The surface this binder covers is a long helical stretch of the GED domain of human Dynamin-1-like protein, where aliphatic and aromatic side chains run between charged ones. The binder is an 89-residue minibinder with three helices.

Target sequence: CEVIERLIKSYFLIVRKNIQDSVPKAVMHFLVNHVKDTLQSELVGQLYKSSLLDDLLTESEDMAQRRKEAADMLKALQGASQIIAEIRETHL

Starting binder: SRSARDRVKRRARERGIEVSPELDEIIDDAFDGIDEALDAAEEEIDKAAEKDDDDDDEALIKAFEKAEASVHKAAAKQVAIFEARVSAL

The two are predicted to dock like this:
């Protein structure tokens, strides 16, 4: 009984140590990922703005057809927000 | 545990990540939640050890296994809360 109690308490100290080592690593991982995701989103946003300007000035018939197909998909979903989304890989 | 959260904040600054008052609190809350879960699990193990008058080591082992699983669940939960709060910044 006393031997088992001592072993279990010793094992729990190991569990505590493992958790206390793992949490800082996970926290750093998510902090770094947050910074990376923020940078990627900002870059995509800038490219998207450039694409919108190109579309306004030089919209092609192919882009207009894709836009119509995406709009038709969105109309099939009642209450859906207006989104230009049917590109070959775009889904709701 | 205080040393661990200070190391995280230092390492974040070394990587060029600003530790705003909001991020500082989010980091502290995550580590506080982990420490509370570990302390609660240790208390449950201690209680089980005190009440094991039946000489039934199986009950103590089960209490330990349950406490260990609970700590792992709580750690995962606190990290998930941390990730969600950081993403909202």
């Amino acid at each position: 009984c006393e031997v088992i109690e001592r072993l279990i308490k010793s094992y729990f100290l190991i569990v505590r140590k493992n958790i206390q080592d793992s949490v800082p690593k996970a926290v750093m991982h998510f902090l770094v990922n947050h910074v990376k995701d923020t940078l990627q989103s900002e870059l995509v946003g800038q490219l998207y703005k450039s694409s919108l300007l190109d579309d306004l000035l030089t919209e092609s018939e192919d882009m207009a057809q894709r836009r119509k197909e995406a709009a038709d998909m969105l109309k099939a979903l009642q209450g859906a927000s207006q989104i230009i989304a049917e590109i070959r890989e775009t889904h709701l | 545990s205080r040393s661990a959260r200070d190391r995280v904040k230092r390492r974040a600054r070394e990587r060029g990540i600003e530790v705003s008052p909001e991020l500082d609190e989010i980091i502290d809350d995550a580590f506080d939640g982990i420490d509370e879960a570990l302390d609660a699990a240790e208390e449950e193990i201690d209680k089980a050890a005190e009440k094991d008058d039946d000489d039934d080591d199986e009950a103590l082992i089960k209490a330990f296994e349950k406490a260990e699983a609970s700590v792992h669940k709580a750690a995962a939960k606190q990290v998930a809360i941390f990730e969600a709060r950081v993403s909202a910044l």

All structures and binding effects here come from computation, not measurement. Replacements are always in the binder, and each variant is built on the running best, initially the starting design.

Q: Suppose Lys62Glu/Ser87Thr is introduced. What happens to binding?

A: Predicted binding increases, and both replacements are kept. On helix 3, position 62 has no steady target contact either way, while Thr87 grazes target Phe30 as well as the His34 that serine reaches. Binder Asp57 gains a hydrogen bond to the backbone of target Cys1. These small changes do not clearly explain the gain.

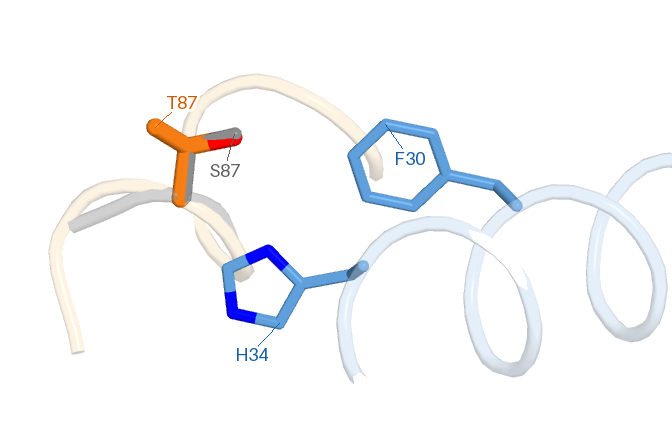
Ser87Thr by target Phe30 and His34, with the old binder overlaid on the new pose (old side chain gray, new orange, target blue). Only one of the repeated predictions is pictured each time, with dashes for its possible hydrogen bonds; only those that persist from model to model count as bonds in the text.

Q: Is binding preserved, improved, or reduced following Arg15Glu/Thr87Ser?

A: Preserved, by prediction, so the running best stays. Position 15 on helix 1 only brushes target Met28 and Val32 with either charge, and position 87 remains similarly peripheral.

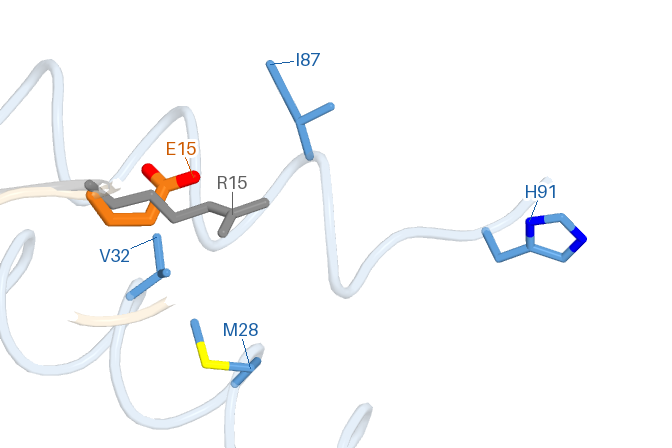
Arg15Glu with target Met28, Val32, Ile87 and His91.

Q: After Asp53Gly/Phe64Leu/Glu83Lys, does the binder bind more or less avidly?

A: More avidly, the prediction suggests, and all three carry forward. Loop position 53 makes no steady contact. On helix 3, Leu64 packs against target Ile8, Tyr11 and Phe12 as phenylalanine does, and position 83 stays against target Phe30. Binder Glu68 gains packing and a hydrogen bond with target Tyr11, which may contribute, but no replacement can be credited alone.

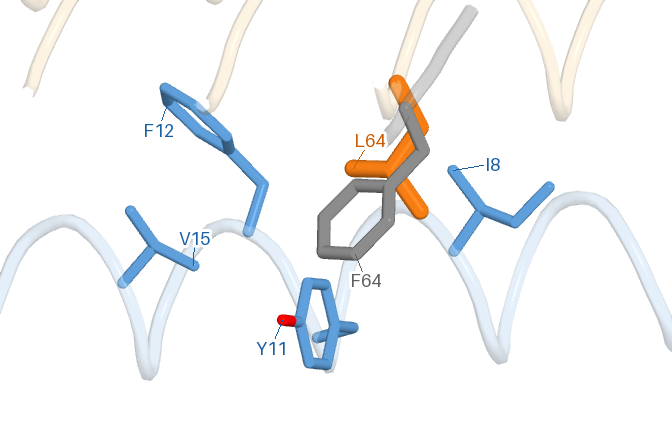
Phe64Leu with target Ile8, Tyr11, Phe12 and Val15.

Q: Rank Ala4Pro/Ala75Val against the running best: which binds more strongly?

A: The variant is predicted to be stronger and becomes the running best. Both alanines barely reach the target, whereas Pro4 on helix 1 rests on target Gln20, and Val75 on helix 3 meets target Ile19. Binder Arg7 also gains a hydrogen bond to the target's Gln20 backbone and a salt bridge to its Asp21. Slightly larger nonpolar side chains plausibly close small gaps.

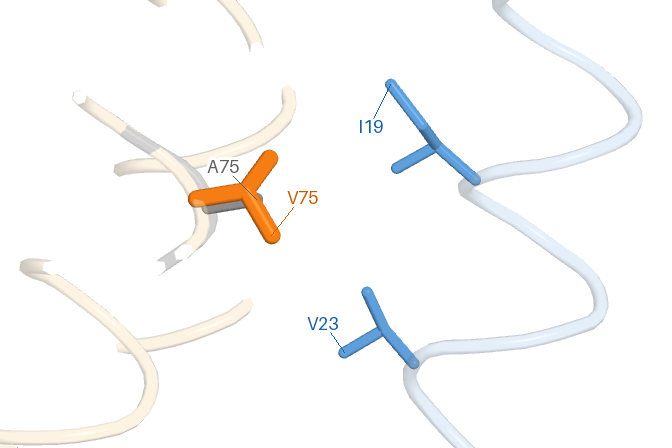
Ala75Val with target Ile19 and Val23.

Q: Rate Asp52Ala/Lys83Glu: helps, hurts, or neutral?

A: Neutral, as computed, and not adopted. Loop position 52 has no lasting contact before or after. Position 83 lies against target Phe30 with either charge, probably through the carbon stem that lysine and glutamate share.

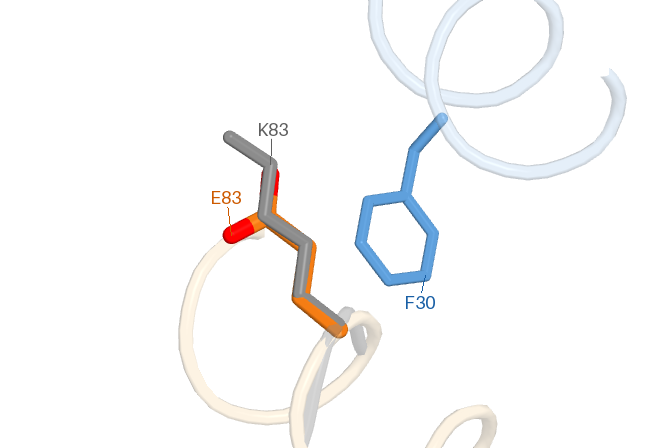
Lys83Glu by target Phe30, old binder overlaid on the new pose.

Q: Would Phe82Arg/Val86Ser count as affinity maturation?

A: No, predicted affinity erodes severely, and the pair is dropped. In the running best, these helix 3 residues cover a largely nonpolar patch: Phe82 meets target Val27 and Phe30, and Val86 meets target Phe30 and His34. Charged and polar substitutes presumably suit it poorly, though the variant yields no reliable pose to inspect.

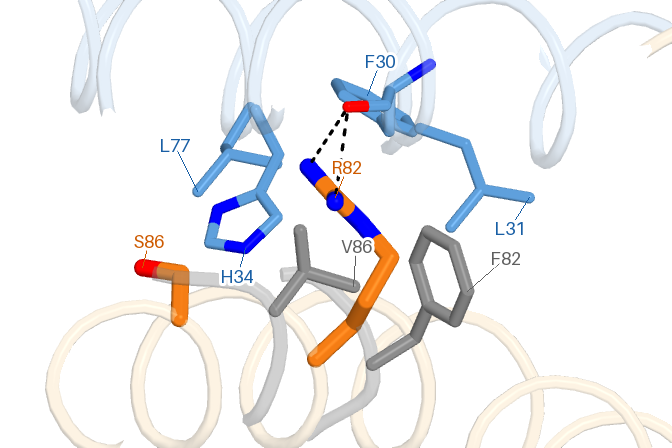
Phe82Arg/Val86Ser overlaid, with target Phe30, Leu31, His34 and Leu77.

Q: What happens to binding if Arg11Glu/Lys83Glu goes in?

A: Modelled binding stays put, as does the running best. Position 11 on helix 1 still leans on target Met28, and position 83 on target Phe30. Neither partner is charged, which may be why both reversals are tolerated.

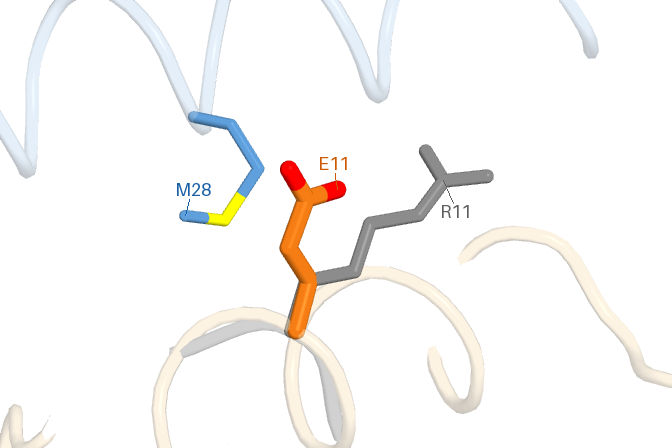
Arg11Glu with target Met28.

Q: Does Pro4Arg/Ala12Ile/Thr87Ser preserve, improve, or reduce binding?

A: It greatly reduces predicted binding and is discarded. Arg4 adds a hydrogen bond to target Gln20 and a salt bridge to target Asp21, but sits near the like-charged target Lys17, while binder Arg7 loses its own bonds to Gln20 and Asp21. On helix 1, Ile12 presses on target Met28 and Leu31, which alanine only skims. Repulsion and competition between the arginines may contribute, but neither is isolated.

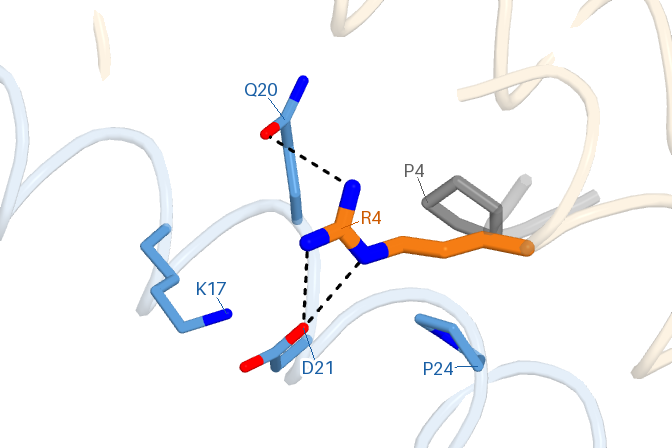
Pro4Arg overlaid, with target Lys17, Gln20, Asp21 and Pro24.

Q: With Ala12Trp/Ala49Lys, is the target bound more or less avidly?

A: Slightly less avidly in the model, so neither is kept. Trp12 spreads over target Met28, Leu31, Val32 and Val35, but binder Ile17 and Leu23 lose their hold on the last three. The ring seems to trade contacts with its neighbours. Lys49 on helix 2 retains alanine's packing against target Glu5.

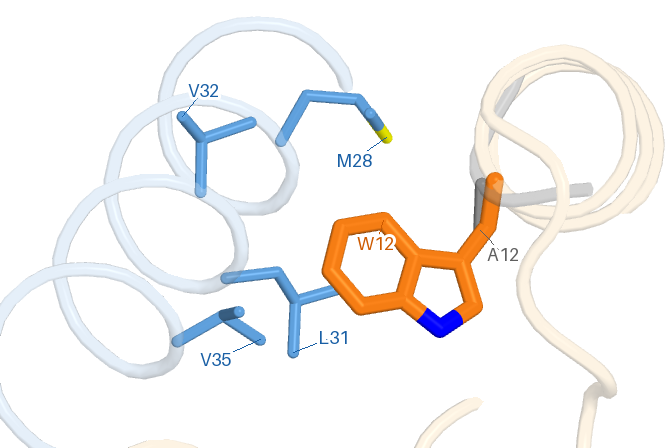
Ala12Trp overlaid, with target Met28, Leu31, Val32 and Val35.

Q: Which binds more strongly, Val8Leu/Ala88Leu or the running best?

A: Neither; they are predicted to be equivalent, and the running best stands. Leu8 on helix 1 keeps target Val27 and Met28 but loses Pro24. Position 88, previously without steady contact, reaches target Arg67, Ala70 and Ala71, while binder Arg7 loses both polar bonds. Gains and losses may cancel.

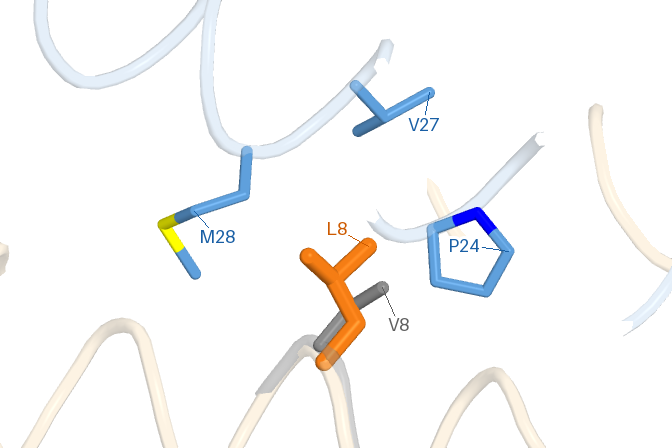
Val8Leu overlaid, with target Pro24, Val27 and Met28.

Q: Does Leu38Trp/Thr87Ser help, hurt, or make no difference?

A: It hurts predicted binding badly and is set aside. On helix 2, Trp38 adds target Val15 to leucine's partners, Phe12 and Arg16. However, binder Asp39 loses its salt bridge to target Arg16, as does binder Arg7 to target Asp21. Since Ser87 keeps the same light contacts and appears in an earlier neutral variant, crowding by tryptophan is the likelier cause.

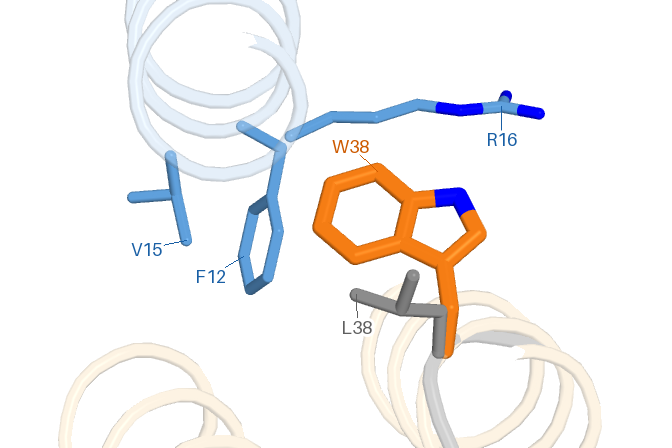
Leu38Trp overlaid, with target Phe12, Val15 and Arg16.

Q: Is Leu64Phe/Ala67Gly an affinity-maturing change?

A: No, computed affinity stays flat, and the running best remains. Phe64 reaches target Phe12 and Val15 beyond leucine's Ile8 and Tyr11, while position 67 has no steady contact either way. Both hydrophobic residues seem acceptable at 64, which cautions against crediting leucine for the earlier gain.

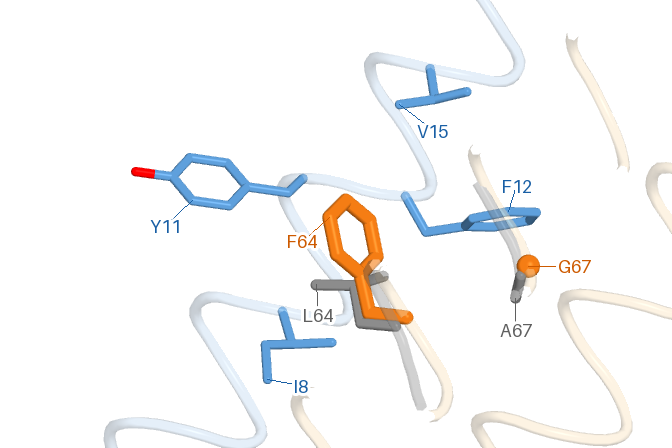
Leu64Phe/Ala67Gly overlaid, with target Ile8, Tyr11, Phe12 and Val15.

Q: Suppose Val8Tyr/Ile61Trp is introduced. How does binding respond?

A: Predicted binding decreases sharply, and the pair is rejected. Tyr8 adds target Leu31 and hydrogen bonds to the target backbone at Val27 and Met28. On helix 3, Trp61 covers target Ile4 and Ile8, where isoleucine hardly reaches. Yet binder Pro4 and Arg7 lose target Gln20, and binder Arg11 loses target Met28, suggesting that the added bulk unseats helix 1.

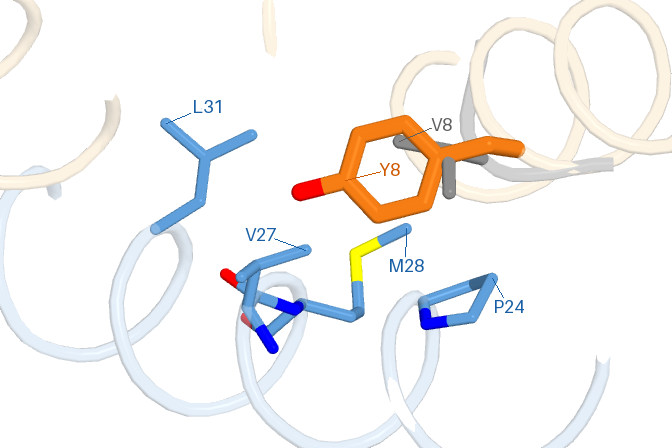
Val8Tyr overlaid, with target Pro24, Val27, Met28 and Leu31.

Q: Following Pro4Ala/Arg15Glu/Lys83Glu, is binding preserved, improved, or reduced?

A: Reduced, by prediction, so nothing carries forward. Ala4 gives up target Gln20, and binder Arg7 loses both polar bonds, while positions 15 and 83 keep their contacts. The cause is uncertain, since each charge reversal, and the Arg7 losses too, also occur in neutral variants.

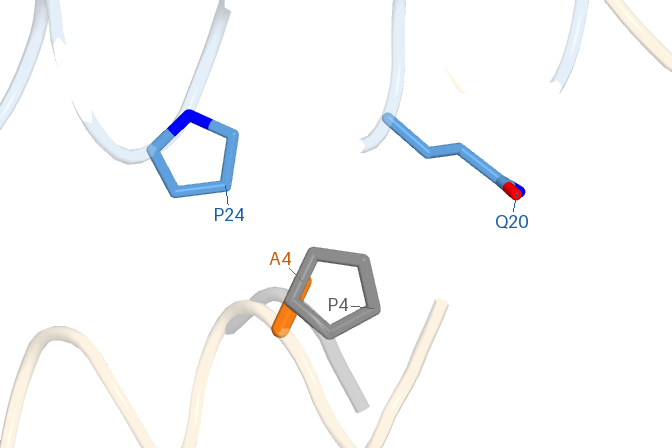
Pro4Ala with target Gln20 and Pro24.

Q: After Arg11Met/Ala41Gly, is binding more or less avid?

A: Apparently neither; modelled binding is unchanged, and so is the running best. Met11 lies against target Met28 as arginine does, again suggesting that charge matters little there. Gly41 on helix 2 loosens alanine's contact with target Phe12 at no evident net cost.

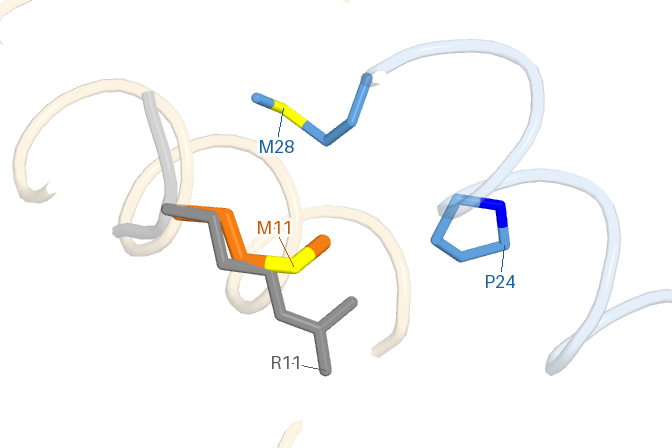
Arg11Met with target Pro24 and Met28.

Q: Rank Pro4Ala/Arg11Glu against the running best: which is stronger?

A: They look equivalent in the prediction, so the running best holds. Ala4 settles on target Pro24 instead of Gln20, and Glu11 retains target Met28. Proline thus appears dispensable in this setting, where binder Arg7 keeps its bonds.

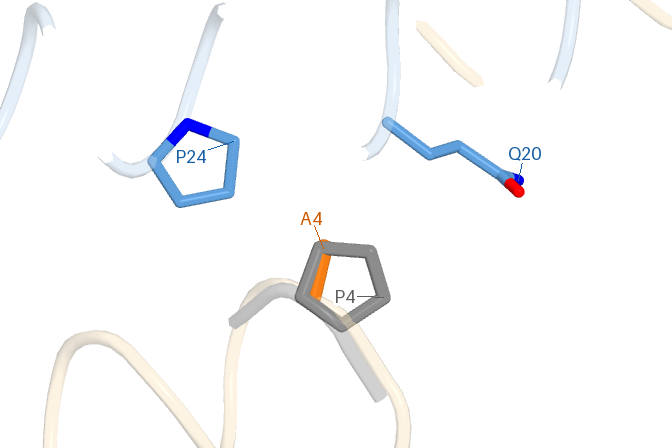
Pro4Ala beside target Gln20 and Pro24.

Q: Rate Leu23Phe/Glu68Trp/Phe82Val: helps, hurts, or neutral?

A: Hurts greatly, as computed, and it is not retained. In the running best, Leu23 on helix 2 meets target Leu31, Glu68 hydrogen bonds to target Tyr11, and Phe82 covers target Val27 and Phe30. No dependable pose emerges, so blame cannot be divided, though both variants that remove Phe82 fare very poorly.

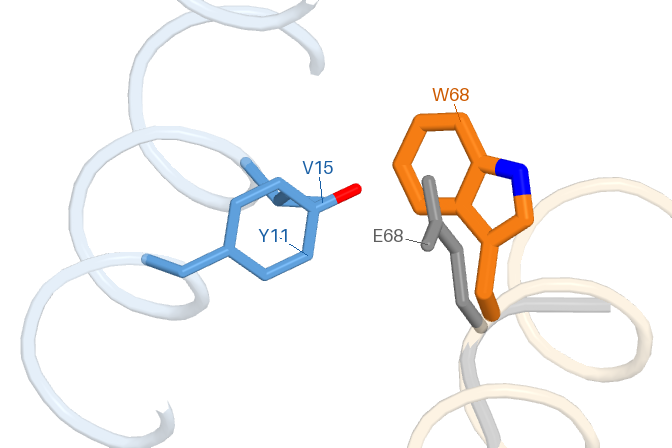
Glu68Trp overlaid, with target Tyr11 and Val15.

The overall best carries Ala4Pro/Asp53Gly/Lys62Glu/Phe64Leu/Ala75Val/Glu83Lys/Ser87Thr. It is predicted to bind far better than the start, with moderate confidence in its interface.

Final binder: SRSPRDRVKRRARERGIEVSPELDEIIDDAFDGIDEALDAAEEEIDKAAEKDGDDDDEALIEALEKAEASVHKAVAKQVAIFKARVTAL

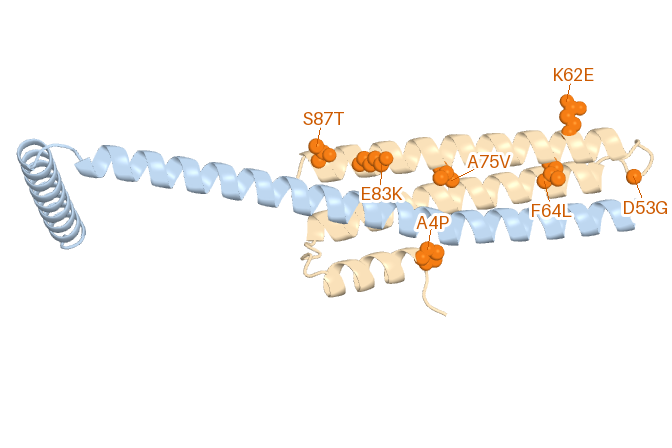
The final complex, with the target pale blue, the binder pale orange and side chains that differ from the start as orange spheres.

The predictions favor a long hydrophobic face matched to the target's. Binder position 64 takes leucine or phenylalanine against target Ile8 and Tyr11. Binder Leu38 meets target Phe12, Val75 meets target Ile19, and valine or leucine at 8 meets target Val27 and Met28. Binder Phe82 and Val86 appear best kept aromatic and nonpolar, respectively, around target Phe30.

Polar contacts border this face in the favored design: binder Asp39 and Glu42 with target Arg16, binder Asp46 with target Lys9, binder Glu68 with target Tyr11, and binder Arg7 with target Gln20 and Asp21. Binder position 4 seems to suit a compact residue, while 11, 15 and 83 can tolerate either charge, though not in every combination.

The predictions disfavor variants with polar residues at binder positions 82 and 86, arginine at 4, or large aromatics at 8, 38 or 61, although each comes with other replacements. Added bulk tends not to pay when its new contacts come at the expense of existing ones.